Nanobody designs against the three component ABC system middle component of the Rhizobium/Agrobacterium group

Target sequence: MRANHEELILRNPVLGACLFWQFARTFAESRDDDYPTLPLFFIVAAMLFHKPTVEKAYRMNFESGILKAISDRPDIIAGLQSRMEDYSKSTLLTLQVAASAKLLSRVASDGMPSFRAIGNELPRELRRPESPVTEMLAASKRLGAWFASESSLAVQRHLRVEF

Starting nanobody, numbered sequentially along the chain: QVQLVESGGGSVQAGGSLRLSCAASGSGFVILRMGWYRQAPGKQRELVAAIFMGISTKYADFVKGRFTISRDNAKNTVYLQMNSLKPEDTAVYYCKAIGVSTENLLDESEYWGQGTQVTVSS

Here is the predicted structure of the unmutated complex.
Amino acid sequence: MRANHEELILRNPVLGACLFWQFARTFAESRDDDYPTLPLFFIVAAMLFHKPTVEKAYRMNFESGILKAISDRPDIIAGLQSRMEDYSKSTLLTLQVAASAKLLSRVASDGMPSFRAIGNELPRELRRPESPVTEMLAASKRLGAWFASESSLAVQRHLRVEF
Amino acid sequence: QVQLVESGGGSVQAGGSLRLSCAASGSGFVILRMGWYRQAPGKQRELVAAIFMGISTKYADFVKGRFTISRDNAKNTVYLQMNSLKPEDTAVYYCKAIGVSTENLLDESEYWGQGTQVTVSS
Repeated sequence: MRANHEELILRNPVLGACLFWQFARTFAESRDDDYPTLPLFFIVAAMLFHKPTVEKAYRMNFESGILKAISDRPDIIAGLQSRMEDYSKSTLLTLQVAASAKLLSRVASDGMPSFRAIGNELPRELRRPESPVTEMLAASKRLGAWFASESSLAVQRHLRVEF
Repeated sequence: QVQLVESGGGSVQAGGSLRLSCAASGSGFVILRMGWYRQAPGKQRELVAAIFMGISTKYADFVKGRFTISRDNAKNTVYLQMNSLKPEDTAVYYCKAIGVSTENLLDESEYWGQGTQVTVSS
């Protein structure tokens, strides 16, 4: 019996760290060296740890955006605020693992931290992923592009979350 | 280190309103949760309201509907709008914050303000 989607990620913080690497990498590529801030990672975790969101996002066009994803699958935003809080400790652990594993580096020290993806490749073990990891990485890529195409305020409004 | 500065307390007649403010200052921390607790004479300190990163709010049952917590993330400031005040709301109100170090996200710390007196007369 397969572990459920949430359990797979929570039991494997290195997998979560690679998903965060992919998000941050794609975000920075789309935004010309503007790195995602800490609040975005709480949103990203709540979305990637949610199987219906991954199932919708992983094959969408990079240009589609958050609004089309929500229009097609409204349960993406149902309970999103609660999941952000419920996963908050896991999100922080995942970021710390990503930093310790040299997948992400912290950019700002005095304000809200941002995270820059280190290197051009995932670890060898994840360069040829199989399902469901393939879909998770593809969804993370889309979130990176979509979040980068909009201001943080616009993302918050589309997802009906507040910081 | 984070410092919390409260303001907005004072005396008001029953039925009146007050707005408490608590500004967090300091560097090297991200404030995840801010909230208000109160302590009346001879009573234990009790939760009034809390807010997680501006998105998830929690209210004690006794103040639900009368008080509203909000947060201005740009100013790192939390507010408690208190309406329809009753004499039993008389207490010292304390601001609490929970933050994590930007250098070590597993390093969580709890911070308290000095308290601000709210007095509601009949």

All structures and changes in binding described here were computed, not measured.

Design 1. I31V+I55L+T102I was predicted to bind the target more tightly than the starting nanobody. In CDR2, Ile55 had lain against target Gln81, Met84 and Glu162, with a main-chain hydrogen bond to Glu162. Leu55 instead made a backbone hydrogen bond to Gln81 and rested against Met84, Glu162 and Phe163, so its different branching may have suited this partly hydrophobic patch. Binder residue 31 in CDR1 stayed off the target, and residue 102 in CDR3 kept its backbone bond to target Arg106. All three replacements were carried forward, their separate effects unknown.

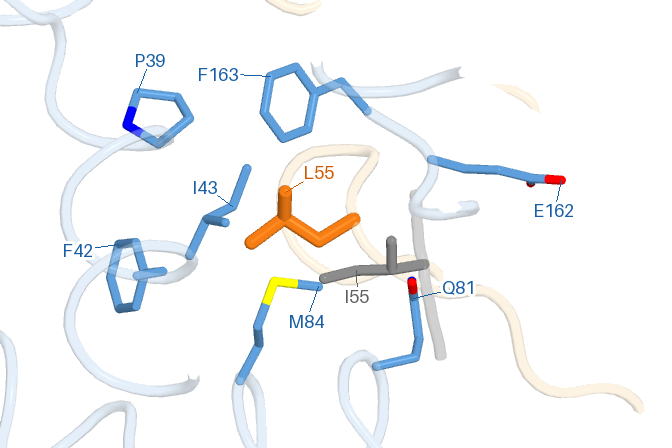
I55L near target Gln81, Met84, Glu162 and Phe163, with the old side chain gray, the new one orange and target residues blue. Only one of the repeated predictions is pictured each time, with dashes for its possible hydrogen bonds; a bond that most other predictions lack is treated as absent in the text.

Design 2. F52W+E103Q+L105F was expected to bind less avidly than the best design so far. Binder Phe52 had sat against target Phe42 and Ser88, Glu103 had grazed Gln96 and Arg106, and Leu105 had lain on helical Leu92 and Leu95. The variant could not be placed reliably. Larger rings at two packed positions may have crowded the interface.

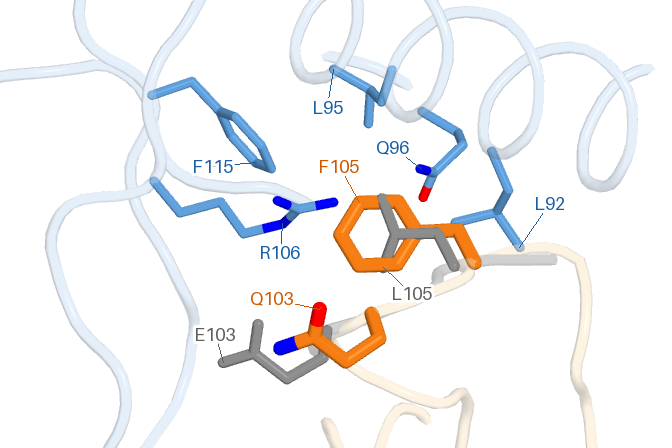
L105F and E103Q with target Leu92, Leu95, Gln96, Arg106 and Phe115.

Design 3. According to the prediction, L55I+G99L+V100I made the binder about as good at holding the target as before. Ile55 kept contact with target Glu162 but lost Gln81, Met84 and Phe163. In CDR3, Ile100 pressed more fully on target Leu92 than valine had, Leu105 gained target Phe115, and residue 99 stayed clear. Hydrophobic gains in one loop may have offset losses in the other. The replacements were not kept.

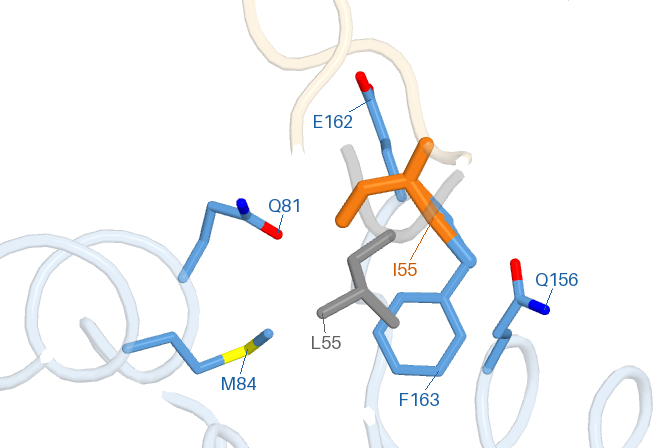
L55I with target Gln81, Met84, Glu162 and Phe163, the old binder superposed on the new pose.

Design 4. Taken alone, N104Y was predicted to bind less tightly than the best design so far. Asn104 in CDR3 had only brushed target Gln96, and with tyrosine the binding mode became uncertain. So light a contact did not explain the loss, though asparagine may have supported the shape of the loop.

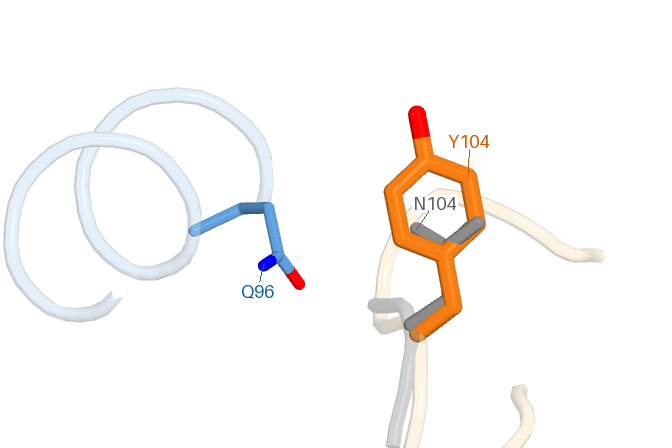
N104Y beside target Gln96.

Design 5. G54S+N104Q+L106Y was expected to bind far less avidly than the best design so far. Binder Gly54 had made a main-chain hydrogen bond with target Phe163, Asn104 had been at the edge of Gln96, and Leu106 had lain against Leu93 and Gln96. No dependable complex emerged. Tyrosine may have fitted that helix surface less well than leucine, but any of the replacements could have been responsible.

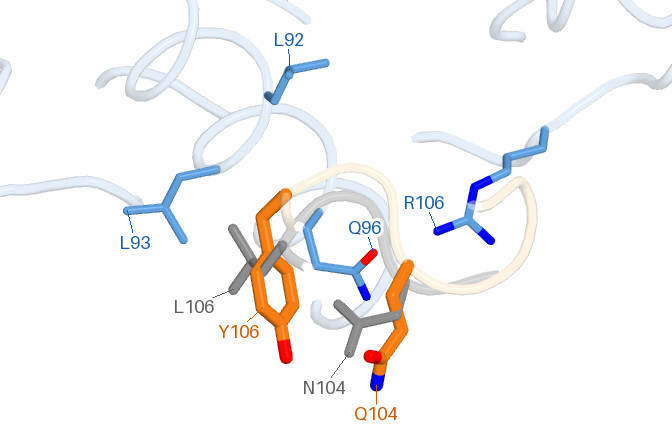
L106Y and N104Q with target Leu92, Leu93, Gln96 and Arg106.

Design 6. In the prediction, S56D made the binder worse at holding the target. Ser56 in CDR2 had shared a main-chain hydrogen bond with target Glu162. Asp56 brought a negative charge close to target Glu85, and repulsion between the carboxylates was the likely cost.

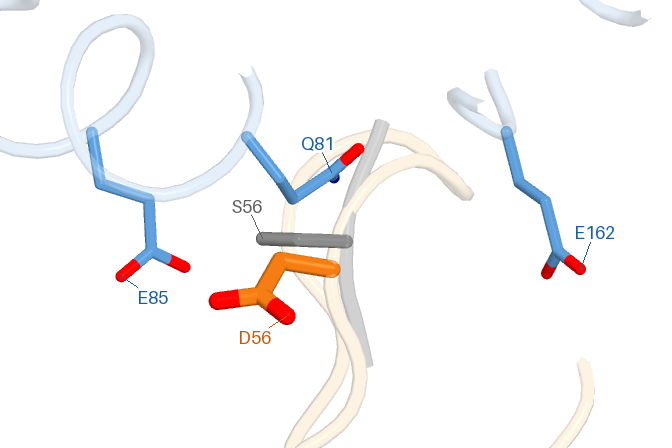
S56D with target Gln81, Glu85 and Glu162.

Design 7. L55F+S56N+L106G was modelled as binding far less tightly than the best design so far. Binder Leu55 and Ser56 had held CDR2 against target Gln81, Met84, Glu162 and Phe163, while Leu106 had covered Leu93 and Gln96. The variant's position on the target was unresolved. Enlarging the CDR2 residues while stripping a hydrophobic side chain from CDR3 may have weakened both footholds.

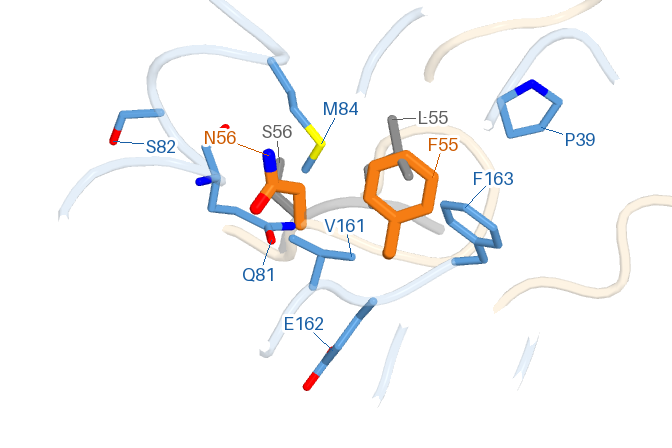
L55F and S56N near target Gln81, Met84, Glu162 and Phe163, the variant superposed on the earlier design's pose.

Design 8. R33L+V100L+L105F was expected to bind far less avidly than the best design so far. Arg33 in CDR1 had formed a salt bridge with target Glu85, Val100 had skimmed Leu92, and Leu105 had rested on Leu92 and Leu95. The new contacts could not be read with confidence. L105F had also appeared in design 2, which suggested, without isolating it, that a ring fitted poorly between those target leucines.

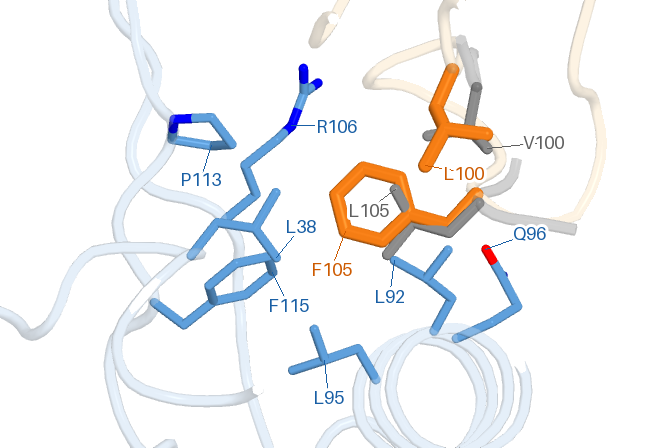
L105F and V100L with target Leu92, Leu95, Gln96 and Phe115.

Design 9. According to the prediction, G54K left the binder essentially no better or worse at holding the target. Lys54 lay against target Glu162 and Phe163 in place of glycine's main-chain bond to Phe163, while binder Phe52 lost contact with target Phe42. The position evidently had room for a long side chain, but the gains and losses seemed to cancel, and glycine was retained.

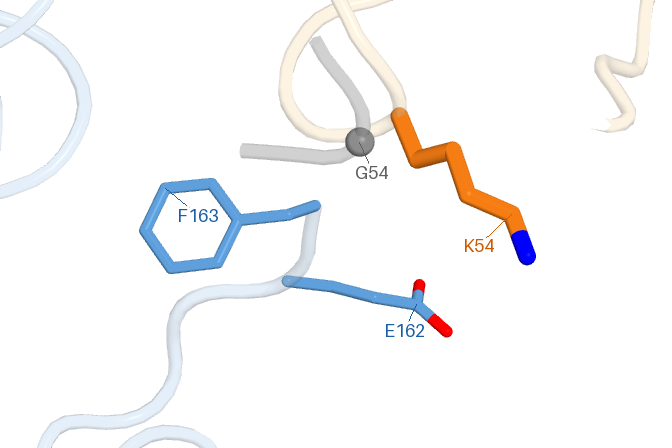
G54K with target Glu162 and Phe163.

Design 10. L32V+S56G+I102T was predicted to bind less tightly than the best design so far. Leu32 in CDR1 had lightly touched target Phe42 and Leu92, and binder Ser56 and Ile102 had made backbone bonds to Glu162 and Arg106, respectively. No reliable pose was found. Such bonds need no particular side chain, so the loss may have come from reduced packing or a more flexible CDR2.

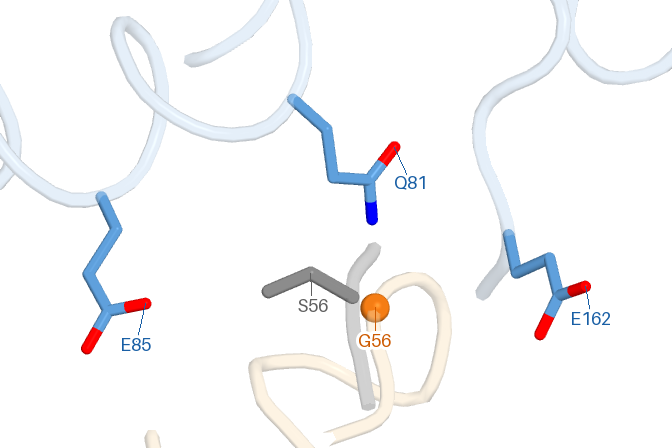
S56G with target Gln81, Glu85 and Glu162, the variant superposed on the earlier design's pose.

Design 11. S101E+E103D+D107N was expected to bind more avidly than the best design so far. In CDR3, residues 101 and 107 had no lasting hold on the target before or after, and Asp103 grazed target Gln96 and Arg106 just as glutamate had. The contacts did not explain the gain, although shifting the loop's negative charges might have altered its shape or electrostatics. All three replacements were carried forward.

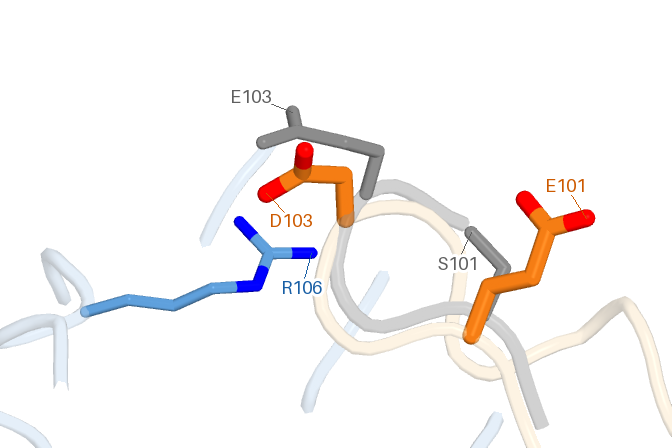
E103D and S101E with target Arg106.

Design 12. In the prediction, R33T made the binder better at holding the target, and it was carried forward. Binder Arg33 gave up its salt bridge with target Glu85, and Thr33 made no persistent contact in return, so the contacts at this position did not account for the gain. A small polar residue may have let neighbouring CDR2 settle more closely. The result also cautioned against blaming design 8 on the lost salt bridge.

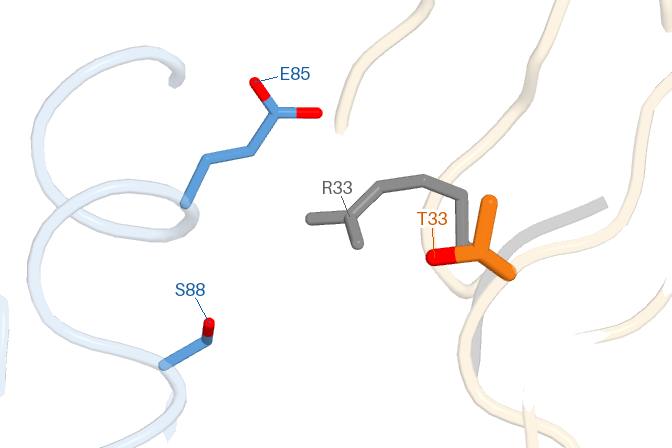
R33T with target Glu85 and Ser88.

Design 13. F52M+N104R+L106F was modelled as binding far less tightly than the best design so far. Binder Phe52 had by now lain against target Phe42, Glu85 and Ser88, with Asn104 brushing Gln96 and Leu106 on Leu93 and Gln96. The variant found no convincing placement. Losing the aromatic ring in CDR2 or adding bulk in CDR3 could each have spoiled the fit.

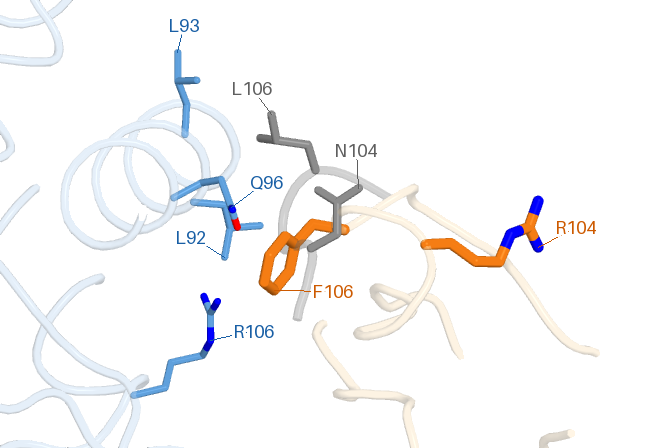
L106F and N104R with target Leu92, Leu93, Gln96 and Arg106, the variant superposed on the earlier design's pose.

Design 14. F29L was expected to bind less avidly than the best design so far. Phe29 in CDR1 had only just reached target Gly111, and Leu29 fell out of contact. Further away, binder Gly54 lost its main-chain bond with target Glu162, and Leu55 lost Val161. The phenyl ring may therefore have served mainly to position the binder's loops.

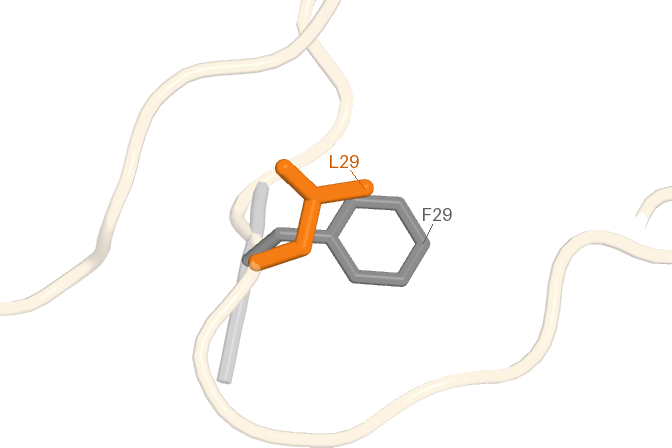
F29L, with no target residue near enough to be drawn.

Design 15. According to the prediction, V30S+G54N+L55Y made the binder far worse at holding the target. Binder Val30 had rested on target Leu38 and Pro113, and Gly54 had bonded to the Glu162 backbone. Leu55 had by this stage been enclosed by target Pro39, Phe42, Ile43, Met84, Val161 and Phe163. The new complex was too uncertain to interpret, but tyrosine was plausibly too large and polar for that pocket, and serine a poor match for the nonpolar patch under residue 30.

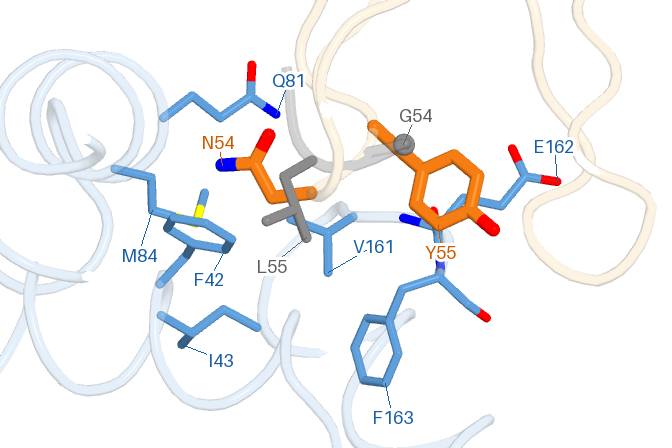
L55Y and G54N near target Phe42, Ile43, Met84, Val161, Glu162 and Phe163, the variant superposed on the earlier design's pose.

Design 16. Taken alone, S56A was predicted to bind far less tightly than the best design so far. Binder Ser56 had lain against target Gln81 and Glu85 and hydrogen-bonded to Glu85, whereas Ala56 kept only Gln81. Binder Leu55 also lost target Ile43, and a new bond from framework Asn73 to the target's Phe163 backbone did not compensate. Since only a hydroxyl was removed, its bond to Glu85 probably helped seat CDR2.

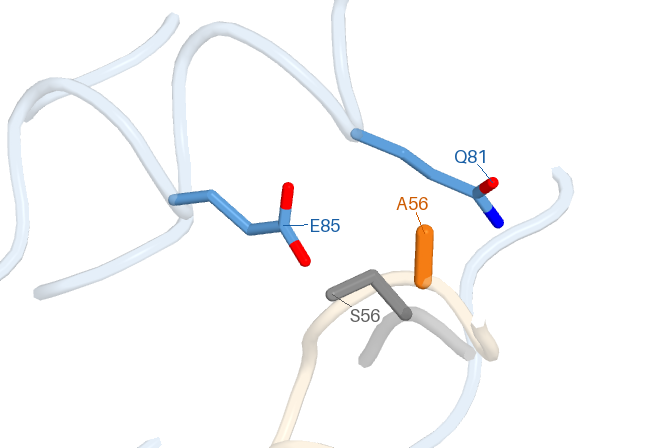
S56A with target Gln81 and Glu85.

Design 17. S56M+D103F+E108G was expected to bind far less avidly than the best design so far. Met56 spread over target Gln81, Met84, Glu85 and Phe163 but could not keep serine's bond to Glu85. Phe103 leaned on target Arg106, and Gly108 forfeited the salt bridge to target Lys89. CDR2 also rearranged: Gly54 traded its bond with target Glu162 for one with Arg160, Thr57 gained a backbone bond to Gln81, Phe52 lost Ser88, and Leu55 lost Phe42. The added nonpolar contact apparently did not repay these losses.

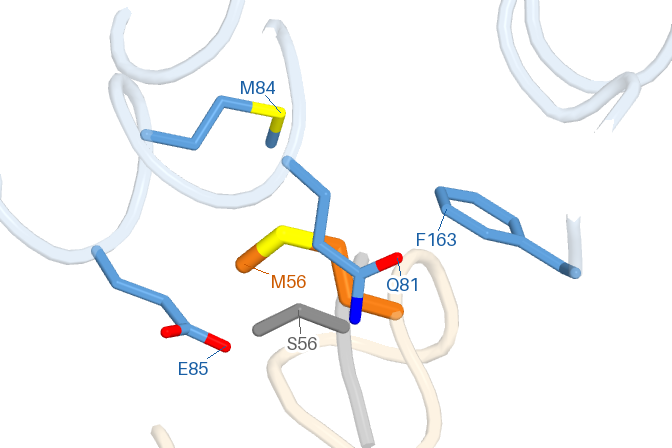
S56M with target Gln81, Met84, Glu85 and Phe163.

The best design overall was design 12, carrying I31V+R33T+I55L+S101E+T102I+E103D+D107N. It was predicted to bind far better than the starting nanobody, with moderate confidence in the modelled interface.

Final sequence: QVQLVESGGGSVQAGGSLRLSCAASGSGFVVLTMGWYRQAPGKQRELVAAIFMGLSTKYADFVKGRFTISRDNAKNTVYLQMNSLKPEDTAVYYCKAIGVEIDNLLNESEYWGQGTQVTVSS

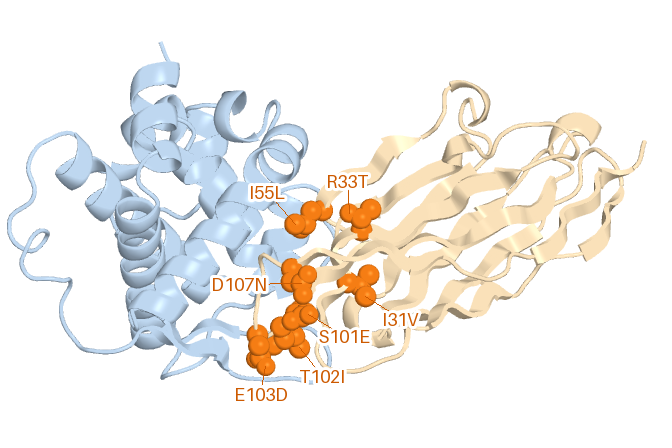
The whole final complex, with the target pale blue, the binder pale orange and side chains that differ from the start shown as orange spheres.

The predictions favored a binder anchored by CDR2 and CDR3. In CDR2, leucine at 55 suited the target's hydrophobic pocket around Phe42, Met84 and Phe163, with Phe52 and Met53 also covering Phe42 and Gly54 bonding to the Glu162 backbone. Position 56 called for serine, a small, uncharged hydrogen-bond donor facing target Glu85. In CDR3, Leu105 and Leu106 matched the helix bearing target Leu92, Leu93 and Leu95, flanked by Glu108 paired with target Lys89 and the backbone of residue 102 bonded to target Arg106. In CDR1, Val30 supplied nonpolar contact with target Leu38 and Pro113, and threonine was preferred to arginine at 33 despite the lost salt bridge.

The predictions disfavored a negative charge or loss of the hydroxyl at binder position 56, leucine in place of Phe29, and tyrosine in place of Asn104. Aromatic residues at 55, 105 and 106 and replacements of Phe52 also looked best avoided, though these were tried only alongside other changes.